Biochemist: The target is ribonuclease P protein component 2 from Candidatus Micrarchaeota, part of the enzyme that matures tRNA. The binder is an antibody Fv.

Target sequence: MIPTMREKRRYIHFKLECNRRLSETEAKDELYNAILSFLGELGFSKANPRLVEFNDNSGILMCCNPEVQRVKAALALVDKIKGENGCIRVLKVSGMIGKLQ

Starting Fv: VH: EVKLEESGGGLVQPGGSMKLSCAASGFTSSYSITNWVRQSPEKGLEWVAEIEELDDDAAIYYAESVKERFTILRDDSKSSVYLQMNSLRAEDTGIYYCSRFTLELIDNLVYSMLVWGAGTTVTVSS VL: DIQMTQSPTSLSASVGETVTITCRTSENIEDDLTWYQQKQGKSPQVLVYNADDLMDGVPSRFSGSGSGTQYSLKINSLQPEDFGTYYCQHYYYTPLTFGGGTKLEIK

The two are predicted to dock like this:
Amino acid sequence: MIPTMREKRRYIHFKLECNRRLSETEAKDELYNAILSFLGELGFSKANPRLVEFNDNSGILMCCNPEVQRVKAALALVDKIKGENGCIRVLKVSGMIGKLQ
Amino acid sequence: EVKLEESGGGLVQPGGSMKLSCAASGFTSSYSITNWVRQSPEKGLEWVAEIEELDDDAAIYYAESVKERFTILRDDSKSSVYLQMNSLRAEDTGIYYCSRFTLELIDNLVYSMLVWGAGTTVTVSS
Amino acid sequence: DIQMTQSPTSLSASVGETVTITCRTSENIEDDLTWYQQKQGKSPQVLVYNADDLMDGVPSRFSGSGSGTQYSLKINSLQPEDFGTYYCQHYYYTPLTFGGGTKLEIK
């Protein structure tokens, strides 16, 4: 990794809608697998998604700006969480600084 | 209460070195972006360097004017960020601020914080 | 690098007036813009982020607007505490650059 400048970040406030409460590790697995499955390995590397905060099935996912719409699409396609019916609801997308609700 | 406090400024001769400290307290998130920004009458506010931290990972970026002369260092305890300044020049004179951006999730609501310290003065003069 | 052109450089106004400060950018920054207020001898304080989102605790007489390469800070019904210097800054990518400032003085 040799960039001389930091690419723009986007912060995605999301909620997992499902019947079980996930741990942070379980949420990372579900989110990253969904994104990887939709974008492929090159797309995943370009989006560089990272779970920043997670509690009570709600969280903040960070990714690189050029890929934000593809990441949102990947999340929108989820219809199973831990093998059971569920979805990932994106509540807001914002820049590096902001109040997300 | 979140707080940033810069220290380590002072008078130094050209070619000298100085280490600034940005001490953070009250921050609870594993994600932060800390920036060093300096201010002088001639150039106004000028971005100097950035460290983005998530857990144990870090990415660091420098302004071209300070690249290879300044180095961001961090304490293993994650409570302080330092700016090691070498080969100082008259144009490095100014007030140095640290600022920190972070995110917090409380009751399923996202709160962001962007905090600035009060600054520490660096004077590079013969 | 993204250049930030702020205008006016200085502005005189009376308490109760409405003023507008503008910031033009050399390329689209997709609303990644912060407005700061700086009082004499103090560090900058955030007023607006994401171009139009008011920071908690900032009076509603402040508002930000704009998109793309043109952004504005509007201050309705100036109060004595609003005099000082205002800066725009982008955070689209590094280097993060600031406008040259607008000094707002009492007429």

Where is the site?

Structural biologist: It covers a sheet face, including target Y11, V52 and I60, and loops near both termini. Basic target residues R6, K8, R9, R10, R50 and K99 border it. Everything here, structures and outcomes alike, is computed rather than measured. Numbering is sequential along the target, heavy chain (HC) and light chain (LC). Each variant is compared with the parent, the best design so far.

Biochemist: Take LC N50S/Y92L/Y93D/T94S. N50 hydrogen-bonds to target S94, Y92 lies against target K8, Y93 against target M5, and T94 bonds to the target R6 backbone.

Structural biologist: It ranks better and becomes the parent. LC L92 forms a backbone hydrogen bond with target K8, and LC S94 keeps one with R6 while contacting M5. LC S50 and D93 only graze the target. Smaller side chains may let the backbones meet, but no single edit can be credited.

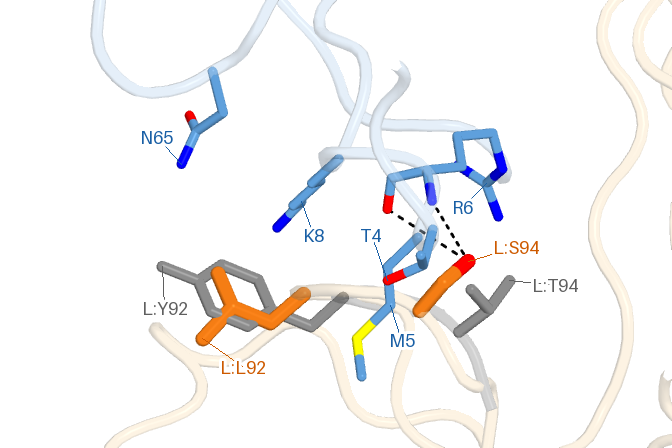
LC T94S and Y92L near target M5, R6 and K8, with old side chains gray, new ones orange and target residues blue. In every panel, a dashed line is a polar contact in that particular model; the text counts only contacts that most of the models share.

Biochemist: What about HC N108T/V110R in CDR-H3? N108 hydrogen-bonds to target H13 and S58; V110 rests on target H13, I60 and L100.

Structural biologist: That ranks worse. HC T108 has no lasting contact. HC R110 reaches target E53, I60 and the S58 backbone, but neighboring HC L103 loses target Y11. A long, charged side chain may fit valine's largely nonpolar spot poorly.

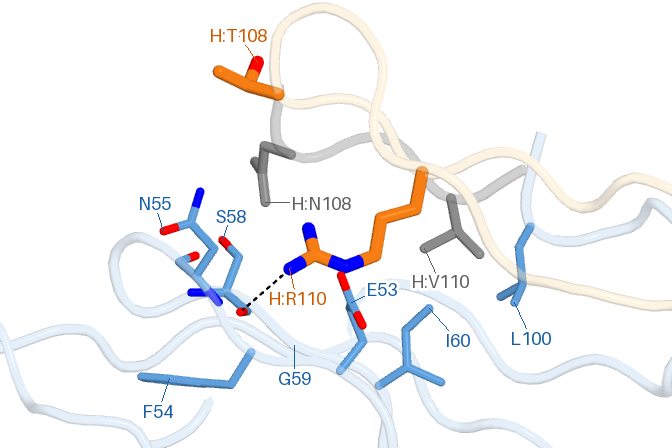
HC V110R and N108T with target E53, S58, I60 and L100.

Biochemist: And HC N108G/S112G with LC L92Y/S94T? HC N108 holds target H13 and S58, and HC S112 bonds to the target G98 backbone. The LC pair makes the backbone bonds to target K8 and R6.

Structural biologist: The combination is predicted to be very damaging. All those hydrogen bonds disappear, and only LC Y92 keeps a real contact, on target K8. Loosening both CDR3 loops together probably explains it.

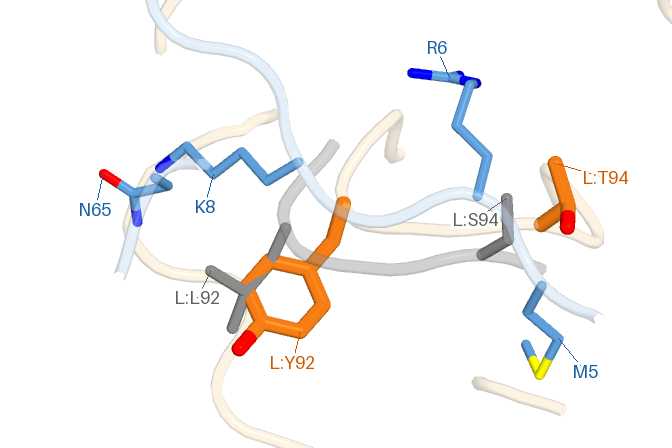
LC S94T and L92Y beside target M5, R6 and K8.

Biochemist: How does HC Y31F fare? This CDR-H1 tyrosine hydrogen-bonds to target Y11 and packs against Y11, V52 and M62.

Structural biologist: It is predicted to be harmful. Phenylalanine keeps the packing but cannot make the hydrogen bond, which suggests the hydroxyl matters.

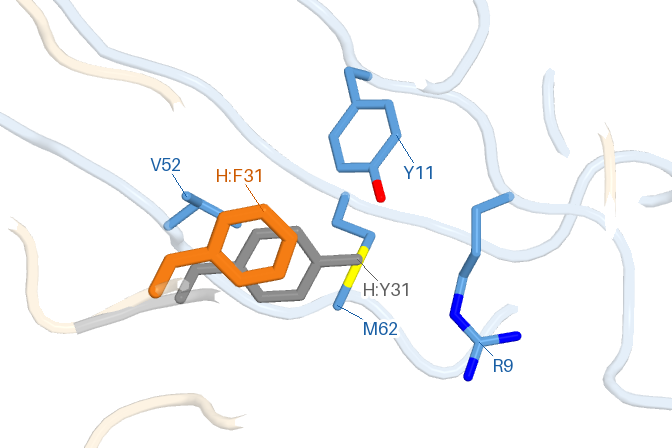
HC Y31F among target Y11, V52 and M62.

Biochemist: Consider HC S112W, where serine bonds to the target G98 backbone.

Structural biologist: This edit is predicted to be helpful and joins the parent. Tryptophan retains a bond to that backbone and settles against target I97 and G98. Its broad ring likely covers nonpolar surface that serine cannot reach.

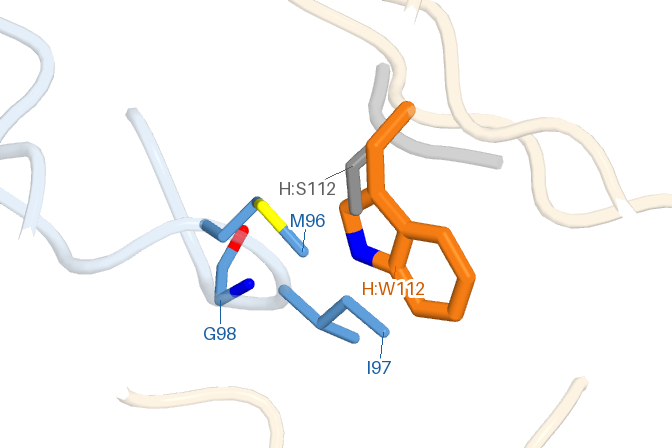
HC S112W alongside target M96, I97 and G98.

Biochemist: What of HC E52W with LC L92W? E52, in CDR-H2, forms a salt bridge with target R9, and L92 now leans on target K8.

Structural biologist: They rank far worse. HC W52 touches target R9, R50 and M62, and LC W92 touches target K8, R10 and N65. HC E50 picks up the bridge to R9, but framework contacts with target T4 and M5 vanish. The bulk may displace the target's N-terminal loop.

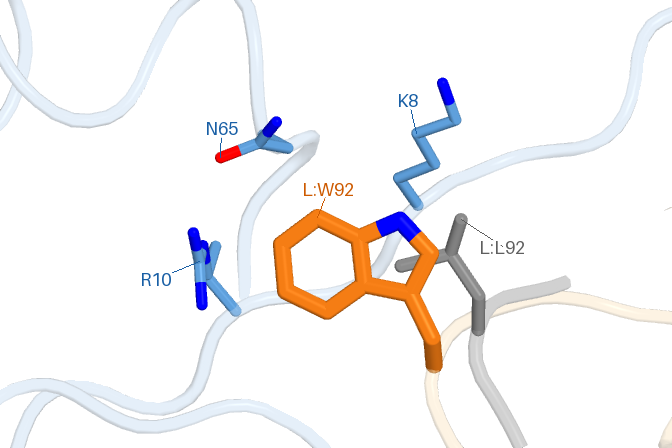
LC L92W near target K8, R10 and N65.

Biochemist: Take HC S30P/E52R/L105V/L109E. S30 brushes target V52 and E53, and E52 pairs with target R9. L105 sits on target F54, N55 and S58, and L109 on target Q101.

Structural biologist: The set is predicted to be severely harmful. No reliable binding pose emerges, so contacts cannot explain it. Putting arginine opposite target R9 is a plausible culprit, though untested alone.

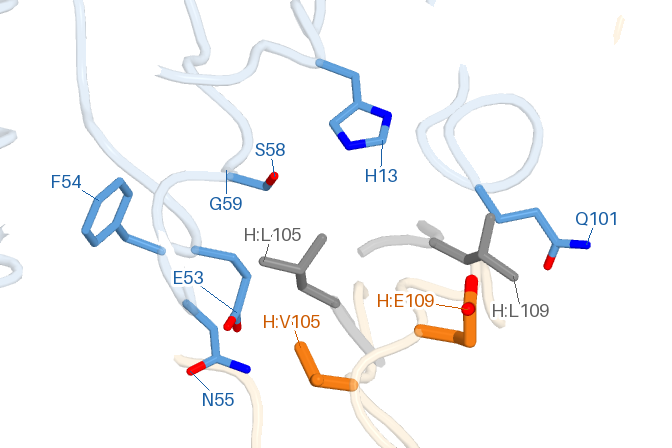
HC L105V and L109E with target F54, N55, S58 and Q101.

Biochemist: How about HC L105G with LC L92H? Those leucines contact the target's F54, N55 and S58, and its K8, respectively.

Structural biologist: This variant ranks much worse. Glycine makes no persistent contact, histidine scarcely reaches target K8, and HC S29 loses its bond to target E53. Weakened packing at separate parts of the site is the likely cause.

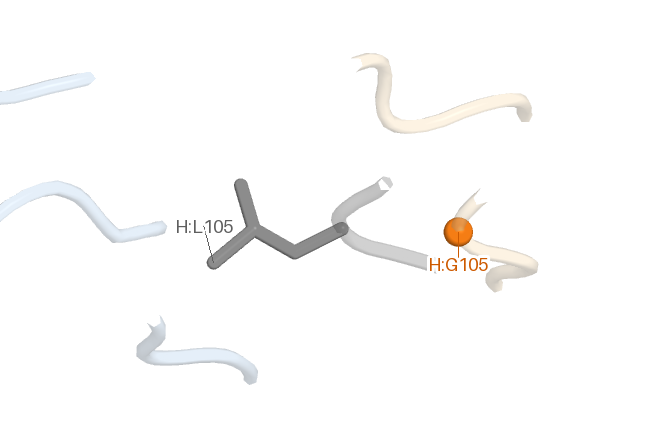
HC L105G, with the old binder laid onto the new pose and no target residue close enough to draw.

Biochemist: And HC L105H/L109F? L105 covers target F54, N55 and S58, while L109 meets target Q101.

Structural biologist: The pair is predicted to be damaging. HC H105 shifts toward target E53 and hydrogen-bonds to S58; HC F109 stays on Q101. Meanwhile, HC S29 and N108 lose bonds to target E53 and H13. The new bond apparently does not repay those losses.

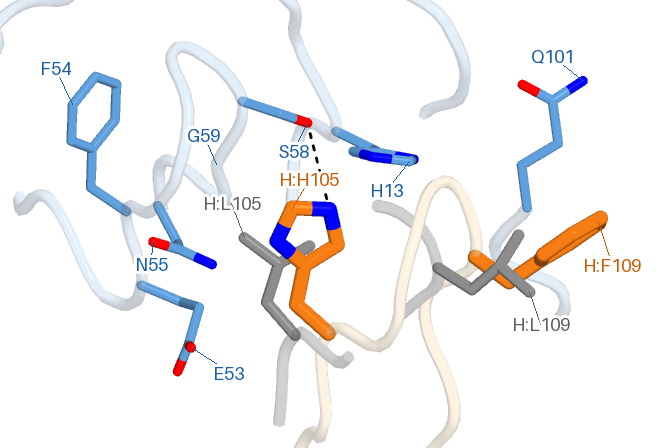
HC L105H and L109F near target E53, F54, S58 and Q101.

Biochemist: Consider HC F101G/L103F/L109S with LC S94Q. F101 contacts target M96 and I97, L103 target Y11 and I60, and L109 target Q101. LC S94 has target M5 and R6.

Structural biologist: It ranks worse. HC F103 spreads to target V52, I97 and L100, but HC G101 and S109 disengage, and LC Q94 loses M5 and the backbone bond to R6. Any benefit from the larger ring seems outweighed.

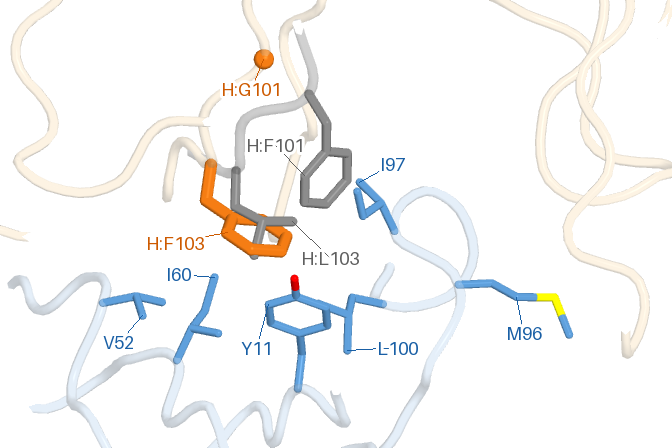
HC L103F and F101G with target Y11, V52, I60, M96 and I97.

Biochemist: What does LC L92Y do alone, replacing the leucine on target K8?

Structural biologist: The reversion is predicted to be harmful. Tyrosine still lies on K8, but LC S94 loses its packing and backbone bond with target R6. A ring here probably shifts CDR-L3, which would fit the tryptophan and histidine variants too.

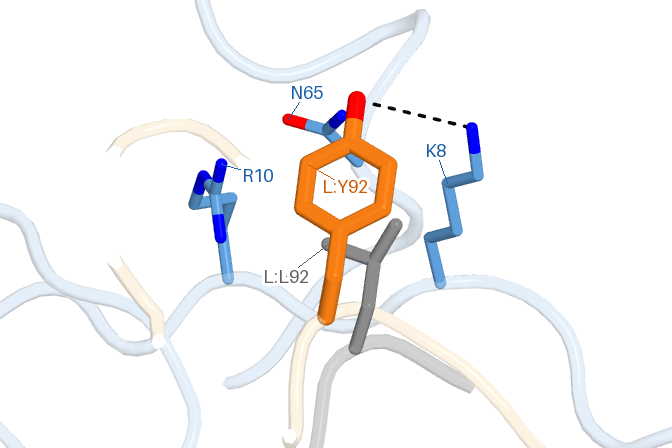
LC L92Y beside target K8, R10 and N65.

Biochemist: And HC E104I? The glutamate only skims target I60.

Structural biologist: It is predicted to be tolerated, ranking about level, so the parent stays. Isoleucine finds no stable contact; this side chain presumably contributes little to the interface.

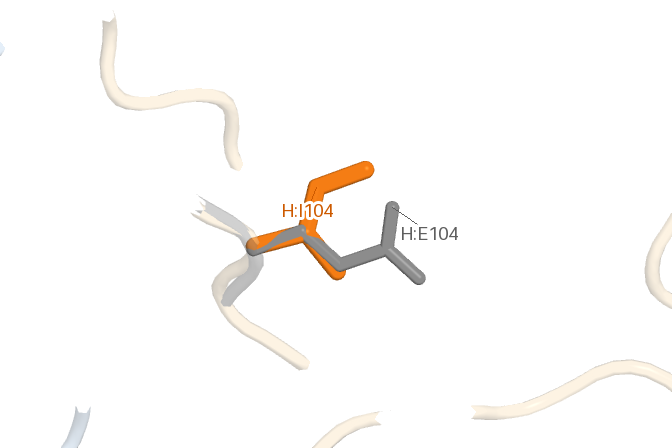
HC E104I, with no target residue near enough to draw.

Biochemist: Take HC F101W with LC D53Q. F101 rests on target M96 and I97, and D53, in CDR-L2, forms a salt bridge with target K99.

Structural biologist: Together they are predicted to be advantageous, and both enter the parent. HC W101 spans target Y11 and M96 and hydrogen-bonds to the M96 backbone. LC Q53 still touches K99 without the bridge, while HC W112 and LC Y49 gain target L100. Indole offers both surface and a hydrogen-bond donor, which may help, but neither edit is isolated.

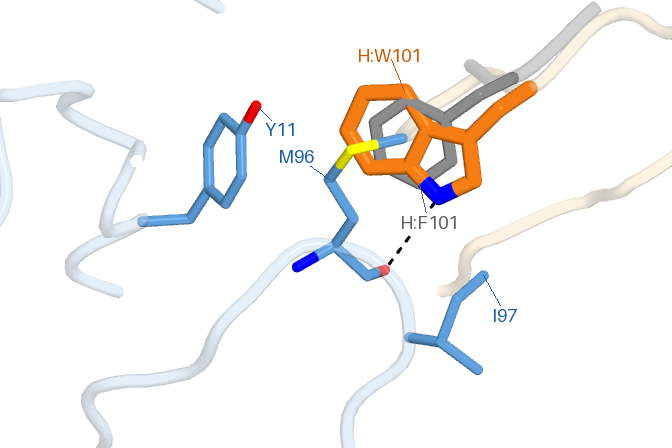
HC F101W with target Y11, M96 and I97.

Biochemist: How about HC Y31L with LC S94W? Y31 bonds to target Y11 and contacts V52 and M62; LC S94 nestles against target M5 and R6.

Structural biologist: That ranks far worse. Leucine loses the hydrogen bond and target M62. Tryptophan keeps only target R6, and HC I33, W47 and E50 lose packing on R6 or M5. A missing hydroxyl and a crowded loop could both contribute.

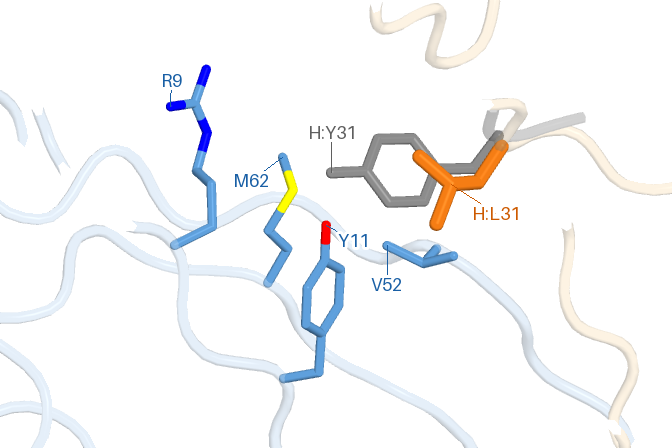
HC Y31L among target Y11, V52 and M62.

Biochemist: And HC W101Y with LC D32R? W101 engages target Y11 and M96, including the M96 backbone. D32, in CDR-L1, hardly touches target I97.

Structural biologist: These are predicted to be highly damaging. HC Y101 lies on target M96 and I97 without the hydrogen bond, and LC R32 puts positive charge near target R10. Repulsion probably compounds the lost bond.

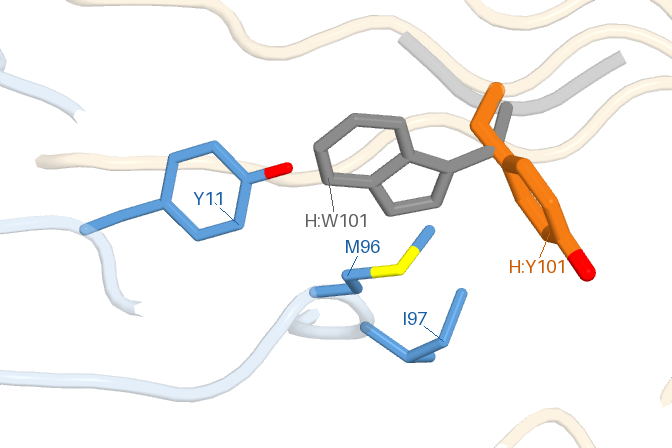
HC W101Y near target Y11, M96 and I97.

Biochemist: Which design comes out best overall?

Structural biologist: The one carrying HC F101W/S112W and LC N50S/D53Q/Y92L/Y93D/T94S. It ranks far better than the start, with a confidently predicted interface.

Final Fv: VH: EVKLEESGGGLVQPGGSMKLSCAASGFTSSYSITNWVRQSPEKGLEWVAEIEELDDDAAIYYAESVKERFTILRDDSKSSVYLQMNSLRAEDTGIYYCSRWTLELIDNLVYWMLVWGAGTTVTVSS VL: DIQMTQSPTSLSASVGETVTITCRTSENIEDDLTWYQQKQGKSPQVLVYSADQLMDGVPSRFSGSGSGTQYSLKINSLQPEDFGTYYCQHYLDSPLTFGGGTKLEIK

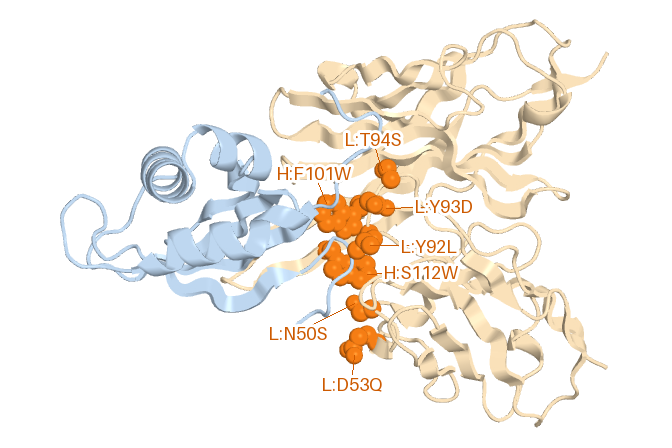
The whole final complex, target pale blue and binder pale orange, with side chains that differ from the start as orange spheres.

Biochemist: So what does this target want from a binder?

Structural biologist: The predictions favor aromatics that both pack and hydrogen-bond: HC Y31 at target Y11, and HC W101 and W112 along target M96 to L100. Single edits support Y31 and W112; W101 has only paired evidence. On the sheet, the best model keeps nonpolar HC L103, L105 and V110, with HC N108 bonding to target H13.

Along the target's N-terminal loop, the predictions favor leucine at LC 92 and a small serine at LC 94. Acidic HC E50, E52 and D57 and LC E30 meet target R6, R9, R50 and R10, respectively, although the bridge to target K99 appears dispensable.

They disfavor losing the HC Y31 hydroxyl or restoring tyrosine at LC 92. Less certainly, since those edits come in groups, they argue against bulk at LC 94, glycines at CDR-H3 contact positions, and positive charge facing the target's arginines.